# Substitutions in an antibody Fv against the sulfur carrier protein ThiS

Target, ThiS from Pseudomonadota: MRISVTVNGTKREFEAPVNIGGALKVEGYEGMLVAVAVNGHFVPKAQHGVSRLKDGDEVEIVSPMQGG

Starting Fv, numbered sequentially along each chain: VH: QVQLQESGPGLVKPSETLSLTCTVSGGSISSRNYYFGWIRQPPGKGLEWIGSILGGRMRHYNPSLKSRVTISVDTSKNQFSLKMNSMTAADTAVYYCARSRPELDENRGVQIGGRVDYWGQGTLVTVSS VL: QSALTQPPSVSGAPGQRVAISCTGSSANIGGGIYVHWYQQLPRTAPKLLIYGNNKRASGVPDRFSGSQSGTSASLVITGLQPEDEADYFCQSADDITEDPVFGTGTKVTVL

All structures and changes in binding were computed, and none was checked by experiment.

## Heavy-chain M58Y and R59Q, light-chain I96M

With M58Y, R59Q and I96M applied, binding was predicted to weaken, and the complex could not be modelled reliably. In CDR-H2, M58 had lain across target A35, V36, A37, E60 and V62, while R59 paired backbone to backbone with target G40 and F42. Light-chain I96 had rested on target A46. A rigid tyrosine may have fitted less well than a flexible methionine, though no substitution was tested alone.

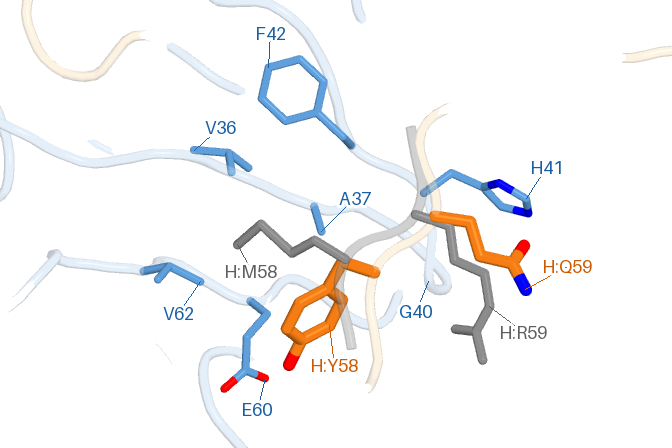
Heavy-chain M58Y and R59Q near target V36, A37, G40, F42, E60 and V62, with old side chains gray, new ones orange and the target blue. Here and below, any dashes link polar atoms that lie close in one sampled model; the description keeps to bonds found in a majority of the models.

## Heavy-chain R108K and V110R

The predicted effect of R108K and V110R in CDR-H3 was destabilizing for binding. Both backbone hydrogen bonds from these positions to target K45 disappeared, and heavy-chain I112 left target F42. V110 had nestled against target L33, V34 and P64, whereas arginine only grazed L33, suggesting that this nonpolar patch disfavored charge.

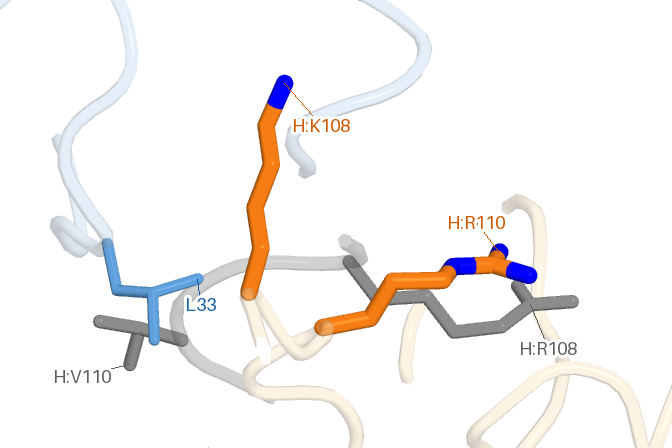
Heavy-chain V110R and R108K near target L33, with the old binder overlaid on the new pose.

## Heavy-chain N33D, R59N and G109P

In the N33D, R59N and G109P variant, predicted recognition was far poorer, with no dependable pose. N33 in CDR-H1 had packed against target M65 and hydrogen-bonded to its backbone. Aspartate lacks asparagine's side-chain donor, and proline could have strained CDR-H3. Either might have contributed, as might disturbed backbone pairing at position 59.

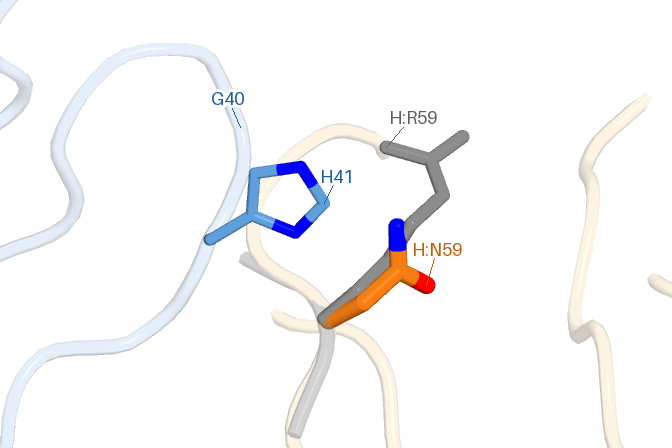
Heavy-chain R59N beside target G40 and H41.

## Heavy-chain R32Y and I112V, light-chain I96F

R32Y, I112V and I96F were together expected to weaken binding. The original residues had contacted target V62, F42 and A46, respectively. The variant's placement was uncertain, so the cause remained unclear.

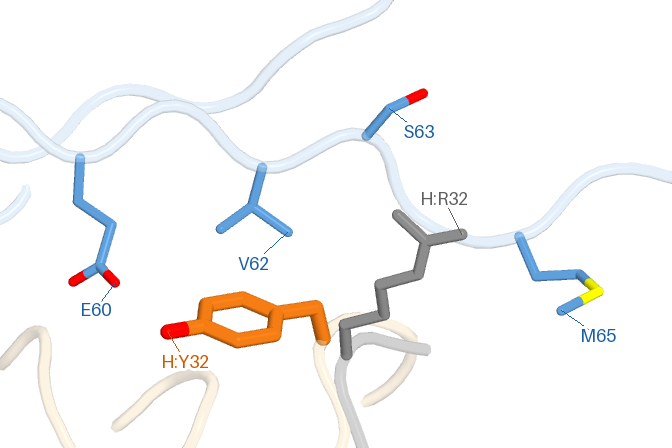
Heavy-chain R32Y near target E60, V62, S63 and M65, overlaid on the earlier pose.

## Heavy-chain R57W and G109S

R57W with G109S was predicted to leave the Fv much less able to bind, and no trustworthy pose emerged. Tryptophan could not reproduce the salt bridge from R57 to target E60. G109 had only brushed target L33 and K45, but glycine can allow turns that other residues resist.

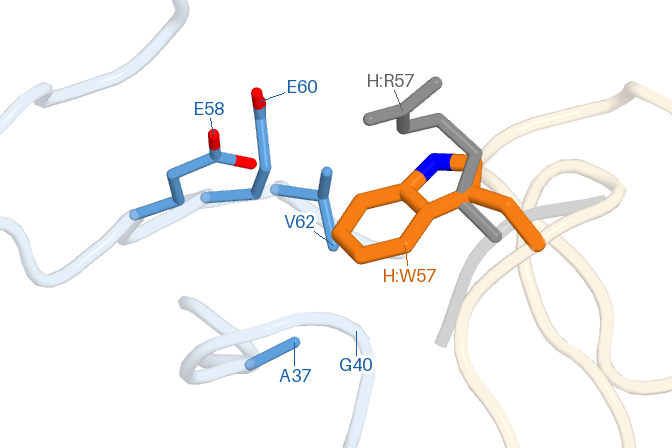
Heavy-chain R57W near target A37, G40, E58, E60 and V62.

## Heavy-chain L104F and G109L

When L104F and G109L were introduced, modelled binding weakened and the pose became unreliable. L104 had leaned on target Q66. Both substitutions added bulk to CDR-H3, possibly crowding the loop.

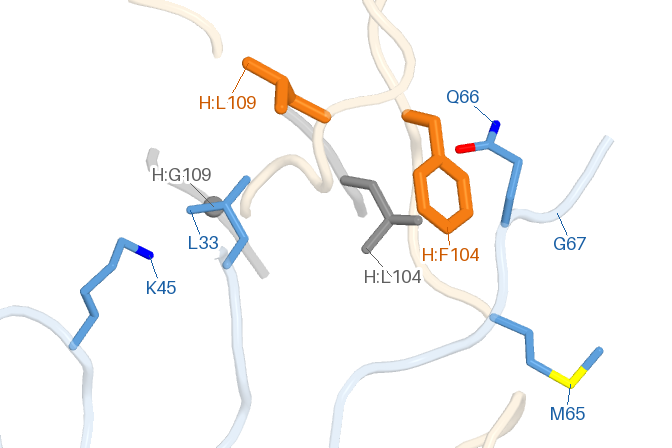
Heavy-chain L104F and G109L near target L33, K45 and Q66.

## Heavy-chain I112F, light-chain E98S

I112F and E98S were predicted to stabilize binding, and this variant became the running best. Both new residues kept contact with target F42, where phenylalanine offered a broader, aromatic surface. Serine gave up glutamate's salt bridge and hydrogen bond to target K45, along with packing against P44, so these were evidently dispensable in this combination.

Nearby contacts also changed. Heavy-chain E106 gained a backbone hydrogen bond to target K45 as V110 lost its own. Heavy-chain V110 traded target L33 for A35, and M58 reached target I61.

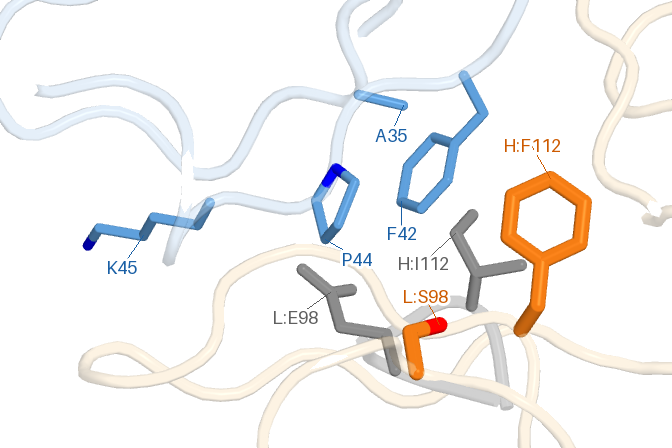
Light-chain E98S and heavy-chain I112F near target A35, F42, P44 and K45.

## Heavy-chain N107S and F112L

With N107S and F112L, computed recognition was poorer than in the running best. Position 107 stayed marginal to target K45, and leucine still met target F42. Losing the aromatic ring was a plausible cause, although the contacts showed no clear difference.

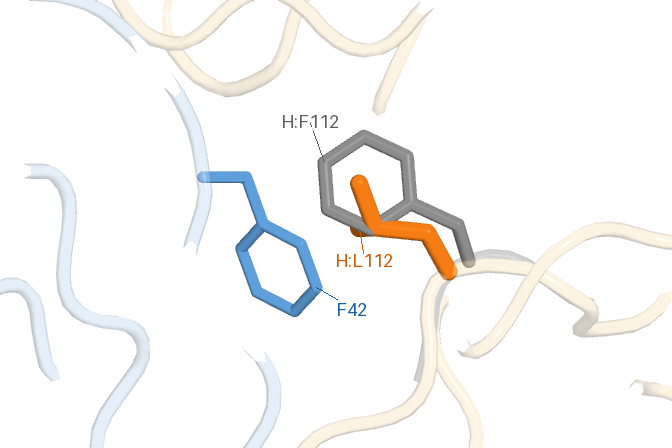
Heavy-chain F112L beside target F42.

## Heavy-chain R32S and N107G

R32S and N107G were expected to leave binding about unchanged, and were not kept. Serine still contacted target V62, and glycine skimmed target K45 as asparagine had. Neither original side chain appeared essential.

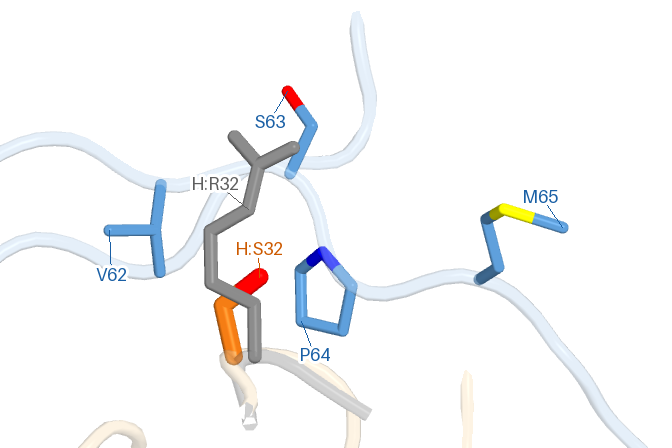
Heavy-chain R32S near target V62, S63, P64 and M65.

## Heavy-chain R57G and G109L

R57G with G109L was predicted to leave the Fv far less able to bind, with no credible placement on the target. The charged partner of target E60 was again removed together with the CDR-H3 glycine, so their effects could not be separated.

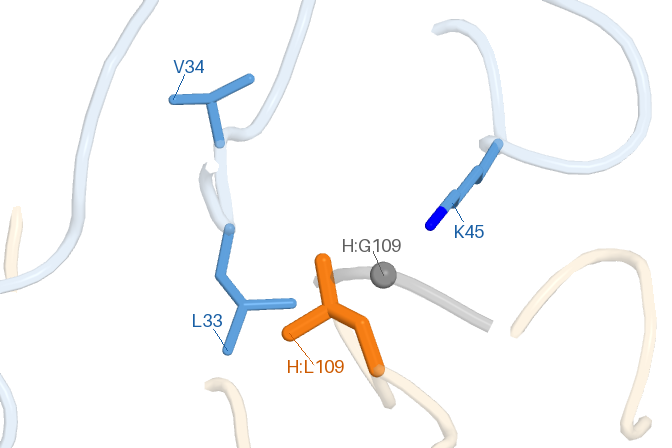
Heavy-chain G109L near target L33, V34 and K45, overlaid on the earlier pose.

## Heavy-chain R32S and R108V, light-chain I96L

With R32S, R108V and I96L applied, predicted binding strengthened, giving a new running best. Leucine settled against target A46, where isoleucine had made only glancing contact. S32 retained target V62, and position 108 remained peripheral to target K45. Closer packing or less positive charge near that lysine may have helped.

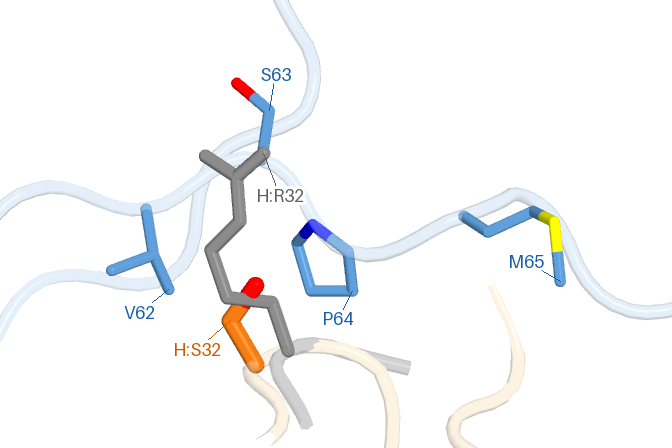
Heavy-chain R32S beside target V62, S63, P64 and M65.

## Heavy-chain S32L and N107W, light-chain L96F

S32L, N107W and L96F were computed to be roughly neutral for binding, and the running best stood. L32 still met target V62, and W107 hardly reached target K45. F96 kept target A46 and added packing and a backbone hydrogen bond with Q47, while light-chain S98 gained target P44. The extra contacts brought no evident net benefit.

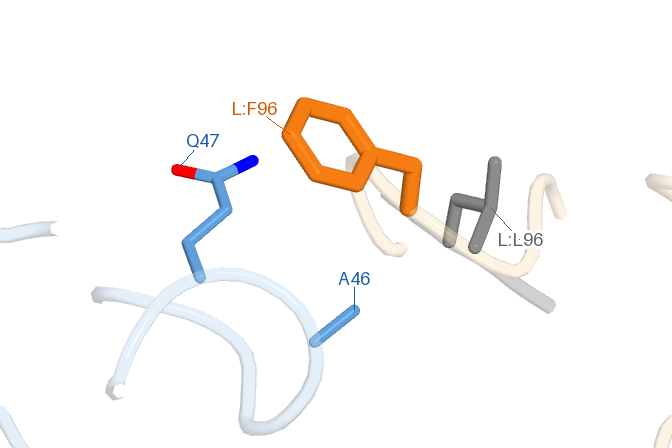
Light-chain L96F beside target A46 and Q47.

## Heavy-chain G109L and F112N

In the G109L and F112N variant, predicted recognition was much poorer and the pose was unresolved. A small polar amide replaced the ring that had rested against target F42. Losing glycine may also have mattered, since no variant that replaced G109 could be placed reliably.

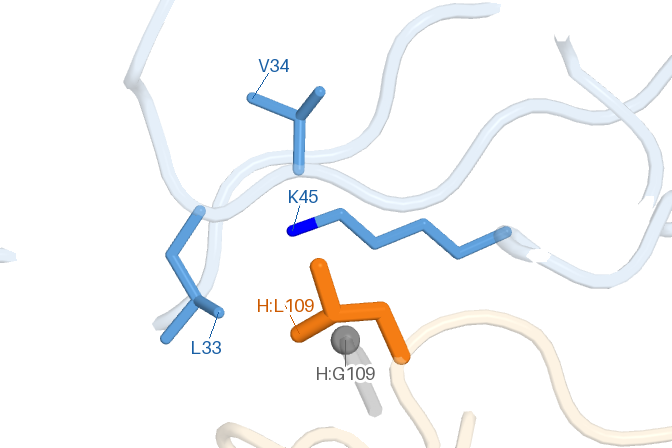
Heavy-chain G109L near target L33, V34 and K45.

## Heavy-chain G55A and R59L

G55A and R59L were expected to strengthen binding, and both were carried forward. Leucine preserved the backbone pairing with target G40 and F42 and added packing against H41. That contact offered a likely explanation, although A55, which like glycine made no lasting target contact, could have steadied CDR-H2.

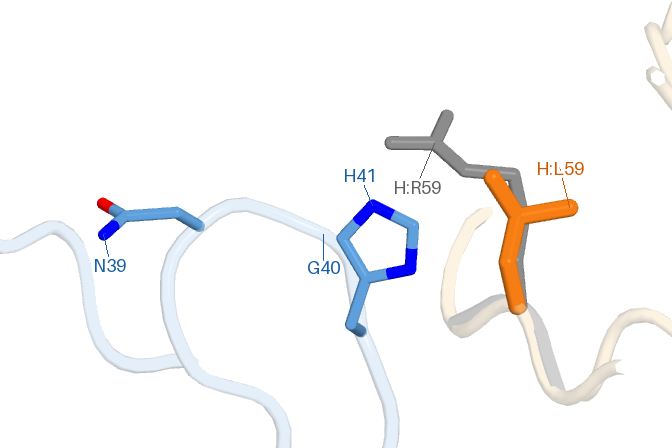
Heavy-chain R59L beside target N39, G40 and H41.

## Heavy-chain N33Y and H60M

N33Y with H60M was predicted to leave the Fv much less able to bind. Tyrosine spread across target V62 through M65 but lost the hydrogen bond to M65, and methionine touched target G40 as well as F42. The pose shifted: heavy-chain L59 lost target G40 and H41, and M58 lost target I61. The broader packing apparently could not offset these losses.

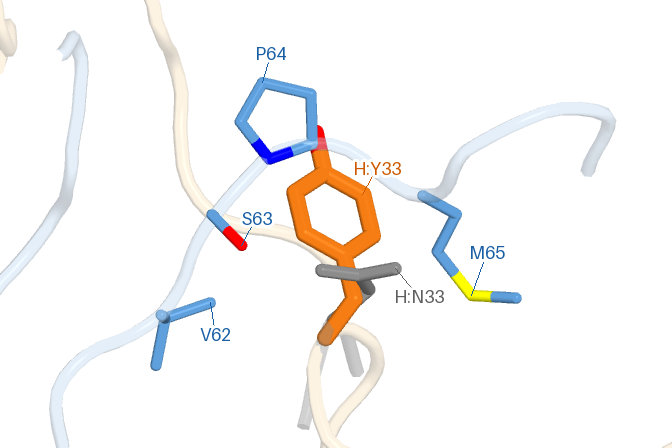
Heavy-chain N33Y near target V62 through M65, with the old binder overlaid on the new pose.

## Heavy-chain N107L and V110D, light-chain S98G

When N107L, V110D and S98G were applied, modelled binding weakened sharply and no convincing complex formed. V110 had sat against target V34, A35 and P64, where burying aspartate would probably be costly. Glycine also removed the side chain of light-chain S98, which had touched target F42.

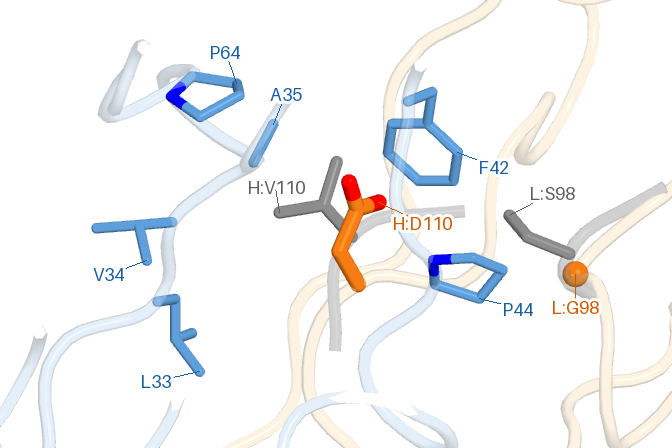
Heavy-chain V110D and light-chain S98G near target V34, A35, F42 and P64.

## Heavy-chain L54M and L59M

The predicted effect of L54M and L59M was destabilizing for binding. Position 54 remained only loosely associated with target A35 and V62. M59 kept the backbone pairing but lost target H41, suggesting that branched leucine fitted better there. Heavy-chain V110 regained target L33, seemingly without compensating.

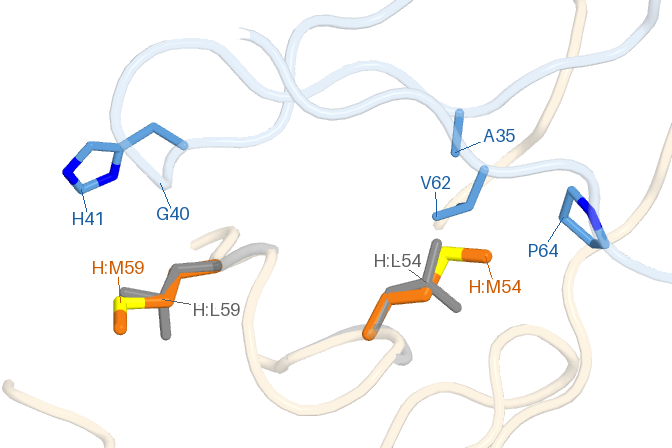
Heavy-chain L59M and L54M near target A35, G40, H41 and V62.

## Heavy-chain H60F and L104V

With H60F and L104V, computed recognition was far poorer. F60 left target F42 for A37, G40 and H41, while the shorter V104 kept target P64 but lost Q66. The Fv shifted, pulling heavy-chain M58 away from target A35, V36 and I61. New contacts from heavy-chain L54 and R57 apparently did not make up for this.

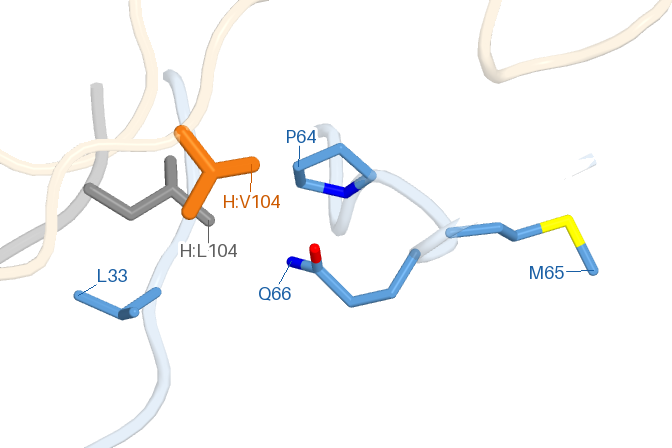
Heavy-chain L104V near target L33, P64, M65 and Q66.

## The overall best design

The best design combined heavy-chain R32S, G55A, R59L, R108V and I112F with light-chain I96L and E98S. It had a confidently modelled interface and was predicted to bind far better than the starting Fv.

Final sequence: VH: QVQLQESGPGLVKPSETLSLTCTVSGGSISSSNYYFGWIRQPPGKGLEWIGSILAGRMLHYNPSLKSRVTISVDTSKNQFSLKMNSMTAADTAVYYCARSRPELDENVGVQFGGRVDYWGQGTLVTVSS VL: QSALTQPPSVSGAPGQRVAISCTGSSANIGGGIYVHWYQQLPRTAPKLLIYGNNKRASGVPDRFSGSQSGTSASLVITGLQPEDEADYFCQSADDLTSDPVFGTGTKVTVL

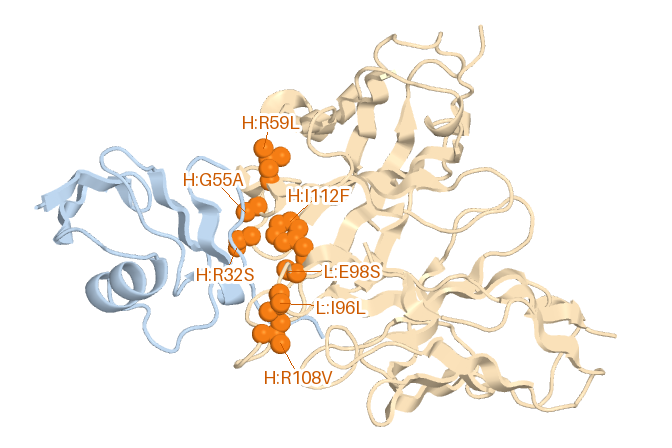
The final complex, with the target pale blue, the binder pale orange and substituted side chains as orange spheres.

## What ThiS wants from a binder

The predictions favored a CDR-H2 that paired its backbone with target G40 and F42. Around that pairing, the preferred heavy-chain residues were a positive R57 opposite target E60, a flexible, nonpolar M58 across the A35–A37 and E60–V62 strands, and a branched L59 against target H41.

Target F42 was best served by heavy-chain H60, an aromatic F112 and light-chain S98. Nonpolar side chains suited heavy-chain V110, against target V34, A35 and P64, and L104, against target P64 and Q66. Heavy-chain N33 supplied a hydrogen bond to target M65, and light-chain L96 covered target A46. Heavy-chain positions 32 and 107 tolerated both small and large residues.

The predictions argued against charge at heavy-chain 110, a smaller residue at 112, and replacing N33, R57, H60 or G109. Because substitutions always came in groups, these preferences remained inferences. Added packing was favored when it preserved the pose and the CDR-H2 contacts, and disfavored when it displaced them.